A glutamate on an exposed strand is the landmark of this site on the putative pterin-4-alpha-carbinolamine dehydratase from Anaerolinea thermolimosa. The binder is an antibody Fv. All structures here are computed rather than measured, so read every effect on binding as a prediction.

Target sequence: MPDLHLMKCVPCHGQVLPLTRDEITSLLPQVGTWNLVEERGELRLQRRVKTSGFRGAIKLANQIAEIAEQEDHHPSMLVEYGWLTITWWTHAIGGLHKNDFIMAAKTDQLIEDLR

Starting Fv: VH: QVQLVQSGAEVKKPGSSVKVSCKASGGSLSKHAVSWVRQAPGQGLEWMGWIIPKYGITNYAQKFQGRVIITADESSNTAYMELNSLKSEDTAVYYCAKPKPDPDYPGMLGGPYGLGIWGQGTMVTVSS VL: DIVLTQTPLSLPVSLGDQASISCRSSQSLLHSNGNTYLHWYLQKPGQSPKLLIYKVSNRASGVPDRFSGSGSGTDFTLKISRVEAEDLGVYFCSQSTFIKPITFGAGTKLELK

The two are predicted to dock like this:
Amino acid sequence: MPDLHLMKCVPCHGQVLPLTRDEITSLLPQVGTWNLVEERGELRLQRRVKTSGFRGAIKLANQIAEIAEQEDHHPSMLVEYGWLTITWWTHAIGGLHKNDFIMAAKTDQLIEDLR
Amino acid sequence: QVQLVQSGAEVKKPGSSVKVSCKASGGSLSKHAVSWVRQAPGQGLEWMGWIIPKYGITNYAQKFQGRVIITADESSNTAYMELNSLKSEDTAVYYCAKPKPDPDYPGMLGGPYGLGIWGQGTMVTVSS
Amino acid sequence: DIVLTQTPLSLPVSLGDQASISCRSSQSLLHSNGNTYLHWYLQKPGQSPKLLIYKVSNRASGVPDRFSGSGSGTDFTLKISRVEAEDLGVYFCSQSTFIKPITFGAGTKLELK
Repeated sequence: MPDLHLMKCVPCHGQVLPLTRDEITSLLPQVGTWNLVEERGELRLQRRVKTSGFRGAIKLANQIAEIAEQEDHHPSMLVEYGWLTITWWTHAIGGLHKNDFIMAAKTDQLIEDLR
Repeated sequence: QVQLVQSGAEVKKPGSSVKVSCKASGGSLSKHAVSWVRQAPGQGLEWMGWIIPKYGITNYAQKFQGRVIITADESSNTAYMELNSLKSEDTAVYYCAKPKPDPDYPGMLGGPYGLGIWGQGTMVTVSS
Repeated sequence: DIVLTQTPLSLPVSLGDQASISCRSSQSLLHSNGNTYLHWYLQKPGQSPKLLIYKVSNRASGVPDRFSGSGSGTDFTLKISRVEAEDLGVYFCSQSTFIKPITFGAGTKLELK
């Protein structure tokens, strides 16, 4: 399986189907720090990251925003004192697309590079 | 309270397959992962894989990749583990187990749970 | 795979003794969400394993307070302050991260001298 963090997101339009169970199963090993969650009946990739206070959470969120703009694929983020929760999913299809796995892997690389 | 009831003991010949069932009662299998764990006589515990029943998403231990198939049938509230190409070293008790939900992360489907609910175990004996 | 090494493999005790079992992980079990997913199980003869301690130090429902867990990173300990007959059996530590395989220590048999 190619390294997801090196891949580019592709445009995702409303007629694209969510990933199948087999596709998700094959991609999961590359996003080992993430969890599969169900929110409002839909699958999402979620990671909660400990940060240096509230300003640390904001700083990390801004850095993730930069890669989101570069790839034109955007997460939801919850900023709390000492924590950032990042959720990747594709709203237009109500589920997971390969882009979500690509962005989760890029997010991991960003976090690792900042250590 | 959810209980897991497994199918009965089996005696198999080398080269054959076994399919063990794990039926939930007192609740649904639901969306949280169901694990299969085996224990050879006198040995420790060995995780084989899990399935998220609602979505059919699986994760297999590398040792069993290609030989194990884990499935779930929501209509019968039952998970299954099939192990192919049996060898004598596959003689073991096979358990299904479910996590208790992590109260900090109630939406988590698979992942880092303690296995709080165990089936009674199914002895599979592989002999010639 | 994350390897868990338990010591000792056999722990002979007298009833009323304090017992201590070690579990060492080949890599840190600290998750980015601040939790450590290290668990302890007790398996009595002829029975299924039973969850005893989850996330290092949390007792599962119905587990007496003579059981305590501690540790961080790679080093973890289960303590029994006063061993009772019902505590005899094999103790396993286990780790469970989402993607990496769930793994178990080899077990520690707590048995009468």

Numbering runs sequentially along each chain, not by an antibody scheme. Binder residues are labelled heavy or light, and unlabelled residues are the target's.

That glutamate, Glu38, starts out salt-bridged to heavy Lys31 and heavy Lys54 and hydrogen-bonded to heavy Tyr55. Heavy CDR3 pairs with the backbone of the same strand, while light CDR1 lies along Arg47 to Lys50.

## Variant 1: heavy 110, light 97

First up are heavy Gly110 to Leu and light Thr97 to Ser, and the predicted call is enhanced binding. In heavy CDR3, the glycine only grazes Leu36, whereas the leucine's backbone hydrogen-bonds to Asn35. The serine, in light CDR3, newly brushes Gly32. Nearby, light His31 gains a bond to the Thr33 backbone, light Phe98 reaches Trp34, and light Ile99 reaches Val31. The loops seem to settle more closely, though neither mutation can take sole credit. This becomes the incumbent, the best design so far.

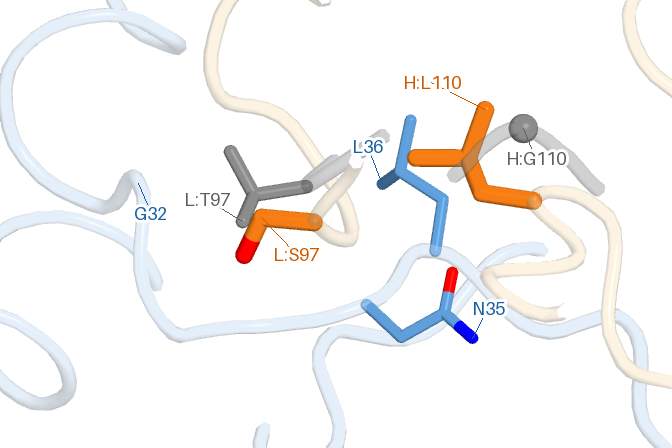
Heavy Gly110 to Leu and light Thr97 to Ser, with old side chains gray, new ones orange, and target Gly32, Asn35 and Leu36 blue. These views use one predicted model apiece and draw its polar contacts as dashes; a bond that most other predictions lack is treated as absent in the text.

## Variant 2: heavy 107, light 98

The change is heavy Gly107 to Ala with light Phe98 to Tyr, and the computed verdict is destabilizing for binding. The alanine keeps the backbone pairing with Glu38, and the tyrosine rests against Trp34 and Asn35 just as phenylalanine does. The contacts don't explain the loss, and both mutations are dropped.

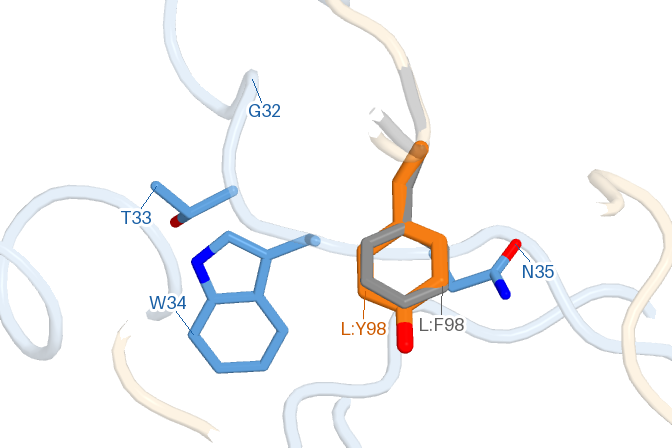
Light Phe98 to Tyr beside target Gly32, Thr33, Trp34 and Asn35.

## Variant 3: heavy 57, light 98

From what the model says, heavy Ile57 to Asn with light Phe98 to Glu likely diminishes binding severely. In the incumbent, the CDR2 isoleucine nestles against Arg21, Ile24 and Leu36, and the phenylalanine covers Trp34 and Asn35. The variant cannot be placed reliably, so its contacts are unknown. Losing hydrophobic packing is a plausible cause. The incumbent stays.

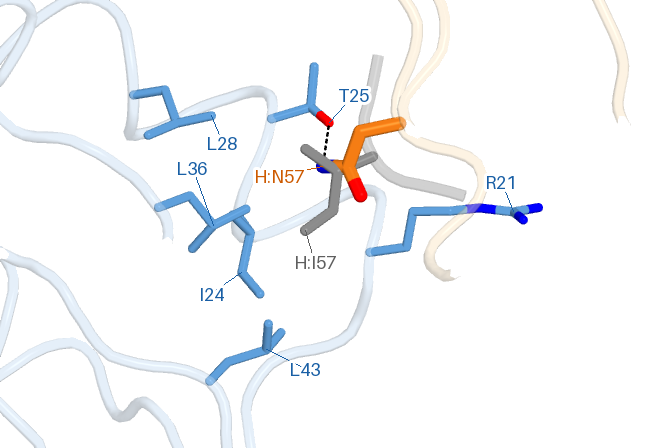
Heavy Ile57 to Asn among target Arg21, Ile24, Leu28 and Leu36.

## Variant 4: light 33

Next is light Asn33 to Asp, predicted to enhance binding. This CDR1 residue still leans on Arg48, but its backbone now hydrogen-bonds to the Arg48 backbone and to Trp83. A negative charge probably suits the neighbourhood of Arg48 and Lys50, although no salt bridge appears. The aspartate joins the incumbent.

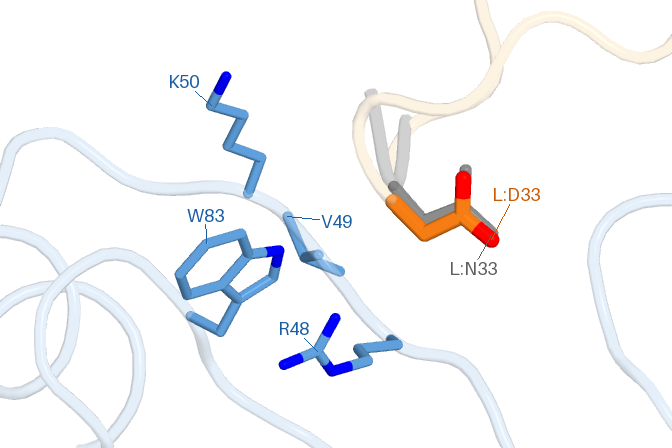
Light Asn33 to Asp with target Arg48, Val49, Lys50 and Trp83.

## Variant 5: heavy 55 and 109, light 32

This variant combines heavy Tyr55 to His, heavy Leu109 to Phe and light Ser32 to Lys. Modelled verdict: strongly destabilizing for binding. The histidine keeps Leu43 but loses the tyrosine's hold on Glu38, and the heavy Lys31 salt bridge goes too. The phenylalanine packs more widely yet gives up backbone pairing with Leu36. The lysine finds a salt bridge to Glu112, at the cost of the serine's hydrogen bonds to Arg47, Arg48 and Lys50. The new contacts apparently cannot replace those bonds, and nothing is kept.

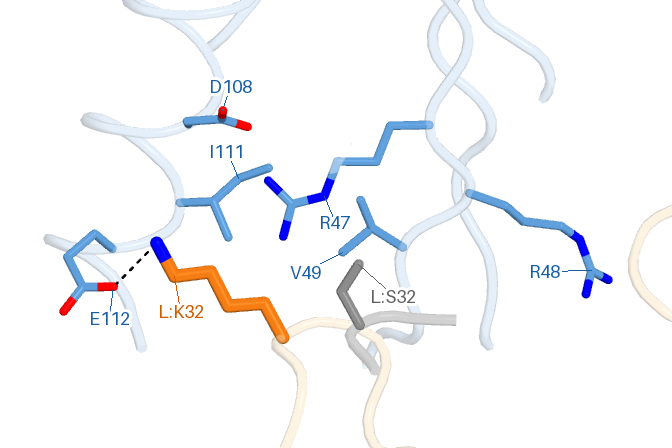
Light Ser32 to Lys near target Arg47, Arg48, Val49 and Glu112.

## Variant 6: heavy 108, light 32 and 102

According to the model, heavy Met108 to Glu, light Ser32 to Asp and light Ile102 to Glu together likely have little effect on binding. Heavy Glu108 turns a glancing contact into a hydrogen bond with Asn35, and light Asp32 forms salt bridges to Arg47 and Arg115. Light 102 makes no lasting contact either way. Losses may offset the gains: heavy Ile57 leaves Leu36, and the bonds from heavy Leu110 to Asn35 and light His31 to Thr33 disappear. The incumbent stands.

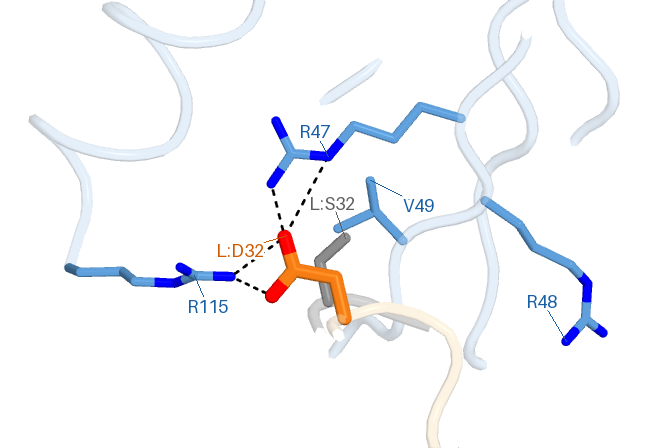
Light Ser32 to Asp with target Arg47, Arg48, Val49 and Arg115.

## Variant 7: heavy 107

For heavy Gly107 to Asn alone, the predicted call is essentially unchanged binding. The asparagine preserves the backbone pairing with Glu38, packs against that residue and adds a side-chain bond to its backbone. There seems to be room for it, but the extra contacts bring no clear benefit, and it isn't adopted here.

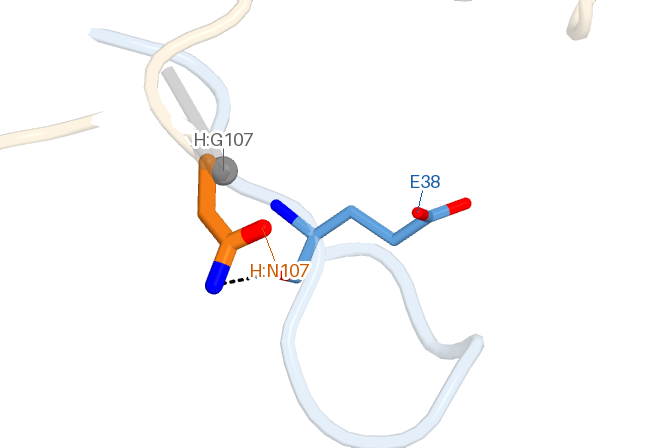
Heavy Gly107 to Asn next to target Glu38.

## Variant 8: heavy 109, light 32 and 97

The mutations are heavy Leu109 to Arg, light Ser32 to Asn and light Ser97 back to Thr. Computed verdict: heavily destabilizing for binding. The arginine abandons Leu36 and Val37 for Asn35. Backbone pairing with Glu38 and Leu36 passes from heavy 107 and 109 to heavy 108 and 110, suggesting that the loop slips by a residue. Light Asn32 merely rests on Arg47, without the serine's hydrogen bonds, and light Thr97 loses a faint touch on Gly32. All are discarded.

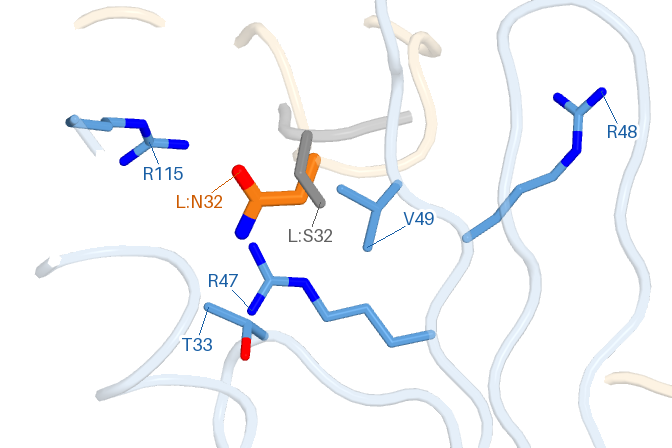
Light Ser32 to Asn near target Thr33, Arg47, Arg48 and Val49.

## Variant 9: heavy 104 and 108, light 32

The model suggests that heavy Asp104 to Gln, heavy Met108 to Glu and light Ser32 to Asp leave binding about where it is. Heavy 104 has no stable contact before or after. Heavy Glu108 again bonds to Asn35, and light Asp32 again pairs with Arg47 and Arg115. However, heavy Leu109 and heavy Leu110 lose their backbone bonds to Leu36 and Asn35. It looks like another even trade, and the incumbent remains.

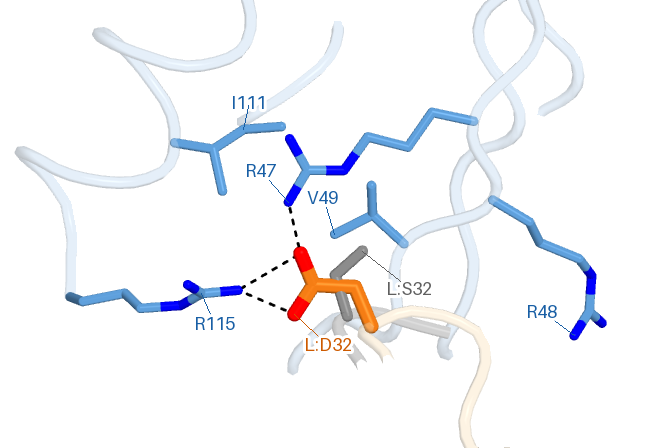
Light Ser32 to Asp among target Arg47, Val49, Ile111 and Arg115.

## Variant 10: heavy 108

Taken alone, heavy Met108 to Glu is predicted to do next to nothing to binding. Like the methionine, the glutamate only skims Asn35, Leu36 and Val37, so its hydrogen bond seems to depend on context. Heavy Ile57 loses Leu36, and heavy Leu110 loses its bond to Asn35. The incumbent is unchanged.

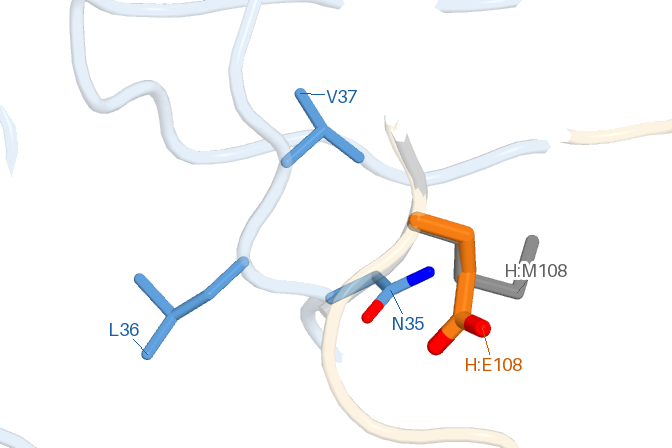
Heavy Met108 to Glu alongside target Asn35, Leu36 and Val37.

## Variant 11: heavy 107 and 108, light 102

Here heavy Gly107 to Asn, heavy Met108 to Glu and light Ile102 to Glu come together. Predicted verdict: stabilizing for binding. The asparagine retains the Glu38 backbone pairing, packs there and reaches Glu39 with a hydrogen bond. Heavy Glu108 both bonds to Asn35 and lies against it, while light Glu102 stays clear of the target and light Ile99 loses Trp34. Neither heavy mutation helps alone, so the gain probably comes from the combination, with any indirect role of light Glu102 unresolved. All three enter the incumbent.

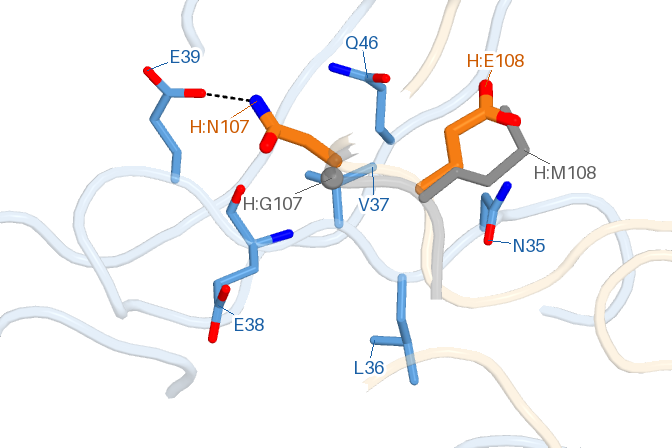
Heavy Gly107 to Asn and heavy Met108 to Glu along target Asn35 to Glu39.

## Variant 12: heavy 58

Going by the model, heavy Thr58 to Val likely has no real effect on binding. This CDR2 position bonds to Thr25 through its backbone, which may be why the hydroxyl is dispensable. Valine keeps that bond and adds packing on Thr25, but the incumbent retains threonine.

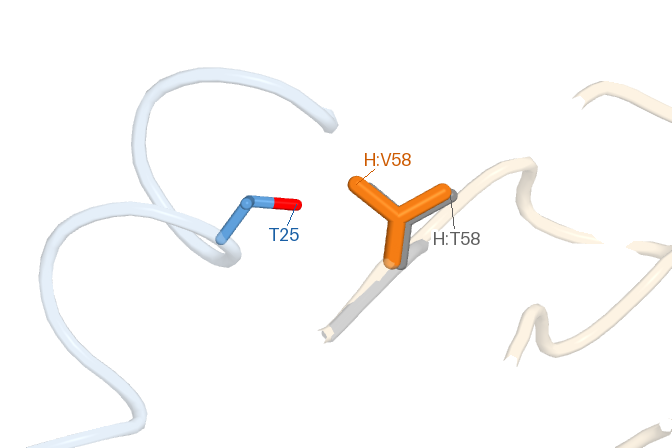
Heavy Thr58 to Val beside target Thr25.

## Variant 13: heavy 52

With heavy Ile52 to Val, the predicted call is no appreciable change in binding. Shortening this CDR2 side chain removes a marginal contact with Leu36, and light Asp33 loses its bond to Trp83. Neither appears decisive here. Isoleucine stays.

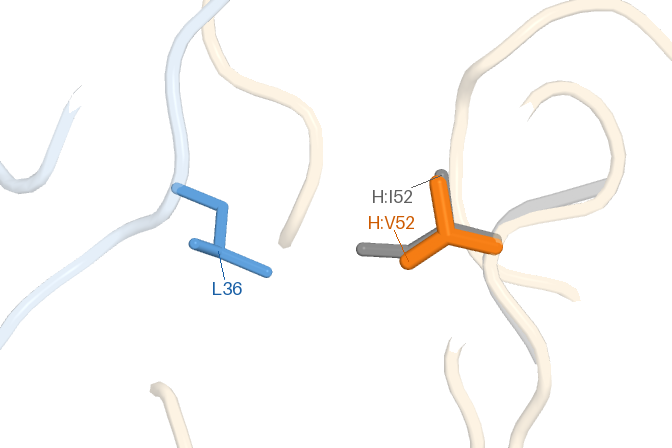
Heavy Ile52 to Val near target Leu36.

## Variant 14: heavy 55, 107 and 109

The changes are heavy Tyr55 to Phe, heavy Asn107 to Leu and heavy Leu109 to Phe. Modelled verdict: sharply destabilizing for binding. Heavy Phe55 still sits against Glu38 and Leu43 but has no hydroxyl to bond with Glu38. Heavy Leu107 lets go of Glu38 and Glu39, and heavy Phe109 shifts toward Val37 and Glu38, again losing the Leu36 backbone bond. Hydrogen bonding along this strand seems to matter more than added hydrophobic surface, though the blame can't be divided. None carries forward.

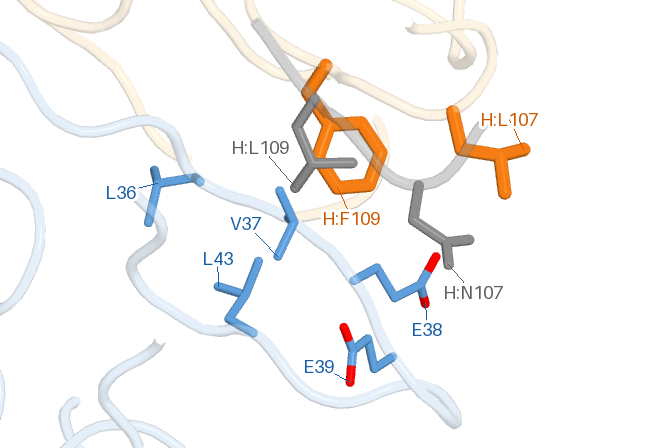
Heavy Leu109 to Phe and heavy Asn107 to Leu with target Leu36 to Glu39 and Leu43.

## Variant 15: heavy 105

As modelled, heavy Tyr105 to Phe likely leaves binding much the same. The tyrosine only grazes Arg48 in the incumbent, while phenylalanine settles against it. The hydroxyl apparently contributes little at this CDR3 position, and the incumbent holds.

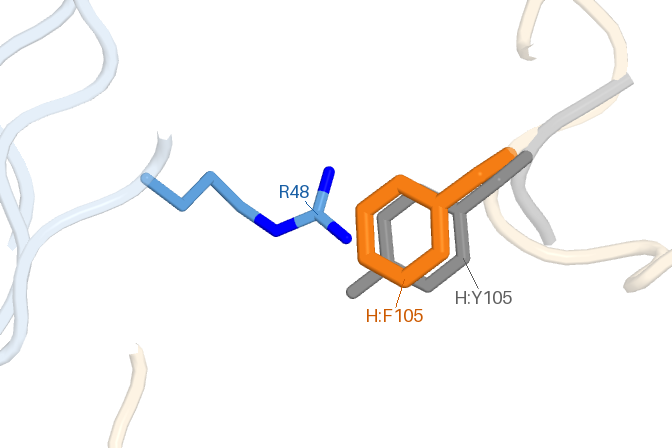
Heavy Tyr105 to Phe next to target Arg48.

## Variant 16: heavy 108, light 98 and 99

Now take heavy Glu108 to Lys, light Phe98 to Asp and light Ile99 to Asp. Predicted call: greatly reduced binding. The lysine touches Asn35 without bonding to it. Light Asp98 loses the ring's packing on Trp34 and Asn35, and light Asp99 keeps only packing on Gly32, giving up Leu28, Val31 and the Gly32 backbone bond. Short, charged side chains are probably poor cover for this partly hydrophobic patch. The variant is set aside.

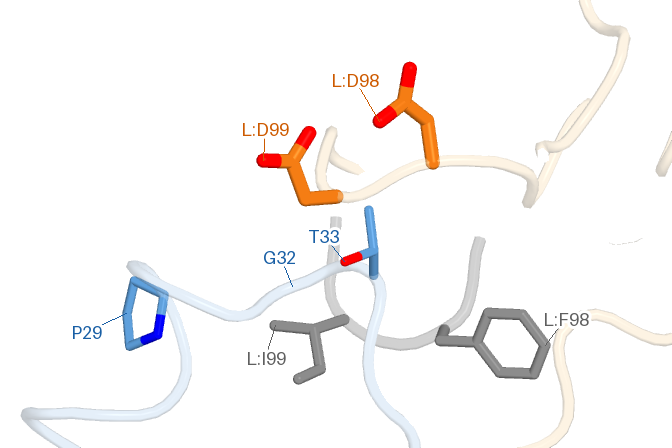
Light Phe98 to Asp and light Ile99 to Asp near target Pro29, Gly32 and Thr33, with the old binder overlaid on the new pose.

## Variant 17: heavy 57 and 58

The pair is heavy Ile57 to Gln and heavy Thr58 to Leu, and the computed verdict is strongly destabilizing for binding. Glutamine keeps Ile24 but loses Arg21 and Leu36, while leucine preserves the backbone bond to Thr25. Heavy Glu108 also loses its bond to Asn35. As in variant 3, a polar residue at heavy 57 is a reasonable suspect, but neither variant isolates it. Both mutations are rejected.

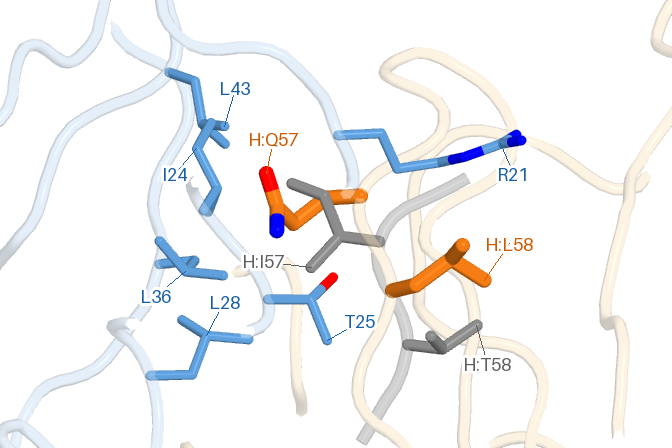
Heavy Ile57 to Gln and heavy Thr58 to Leu with target Arg21, Ile24, Thr25 and Leu36.

## The resulting design

The overall best is variant 11, predicted to bind far better than the start. It carries heavy Asn107, heavy Glu108, heavy Leu110, light Asp33, light Ser97 and light Glu102.

Final Fv: VH: QVQLVQSGAEVKKPGSSVKVSCKASGGSLSKHAVSWVRQAPGQGLEWMGWIIPKYGITNYAQKFQGRVIITADESSNTAYMELNSLKSEDTAVYYCAKPKPDPDYPNELLGPYGLGIWGQGTMVTVSS VL: DIVLTQTPLSLPVSLGDQASISCRSSQSLLHSDGNTYLHWYLQKPGQSPKLLIYKVSNRASGVPDRFSGSGSGTDFTLKISRVEAEDLGVYFCSQSSFIKPETFGAGTKLELK

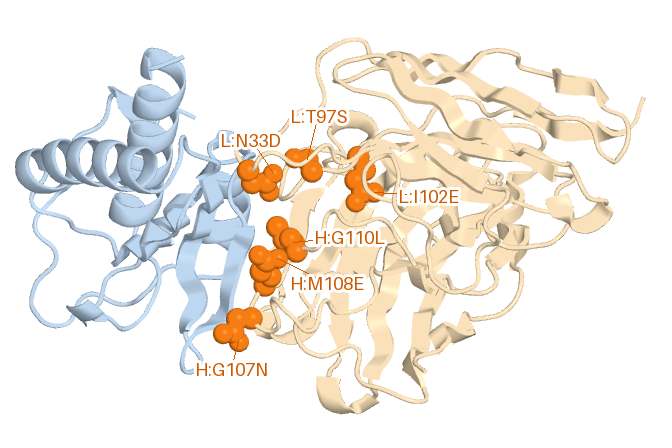
The final complex, with the target pale blue, the binder pale orange and side chains that differ from the start as orange spheres.

## What this target wants

The predictions favor a heavy CDR3 that stays in register with the target strand, pairing heavy 107 with Glu38 and heavy Leu109 with Leu36. Polar side chains at heavy 107 and 108 help in combination, reaching Glu39 and Asn35, while the heavy Leu110 backbone also holds Asn35. Around Glu38, the favored design keeps the positive charges of heavy Lys31 and heavy Lys54 and the hydroxyl of heavy Tyr55.

They also favor hydrophobic side chains at heavy 57, light 98 and light 99, a small hydrogen-bonding serine at light 32, and aspartate at light 33. Aspartate appears tolerable at light 32, as do conservative swaps at heavy 52, 58 and 105.

With the caveat that these mutations come in groups, the predictions argue against phenylalanine or arginine at heavy 109, lysine or asparagine at light 32, removing the heavy Tyr55 hydroxyl, and putting polar residues in place of the hydrophobic anchors.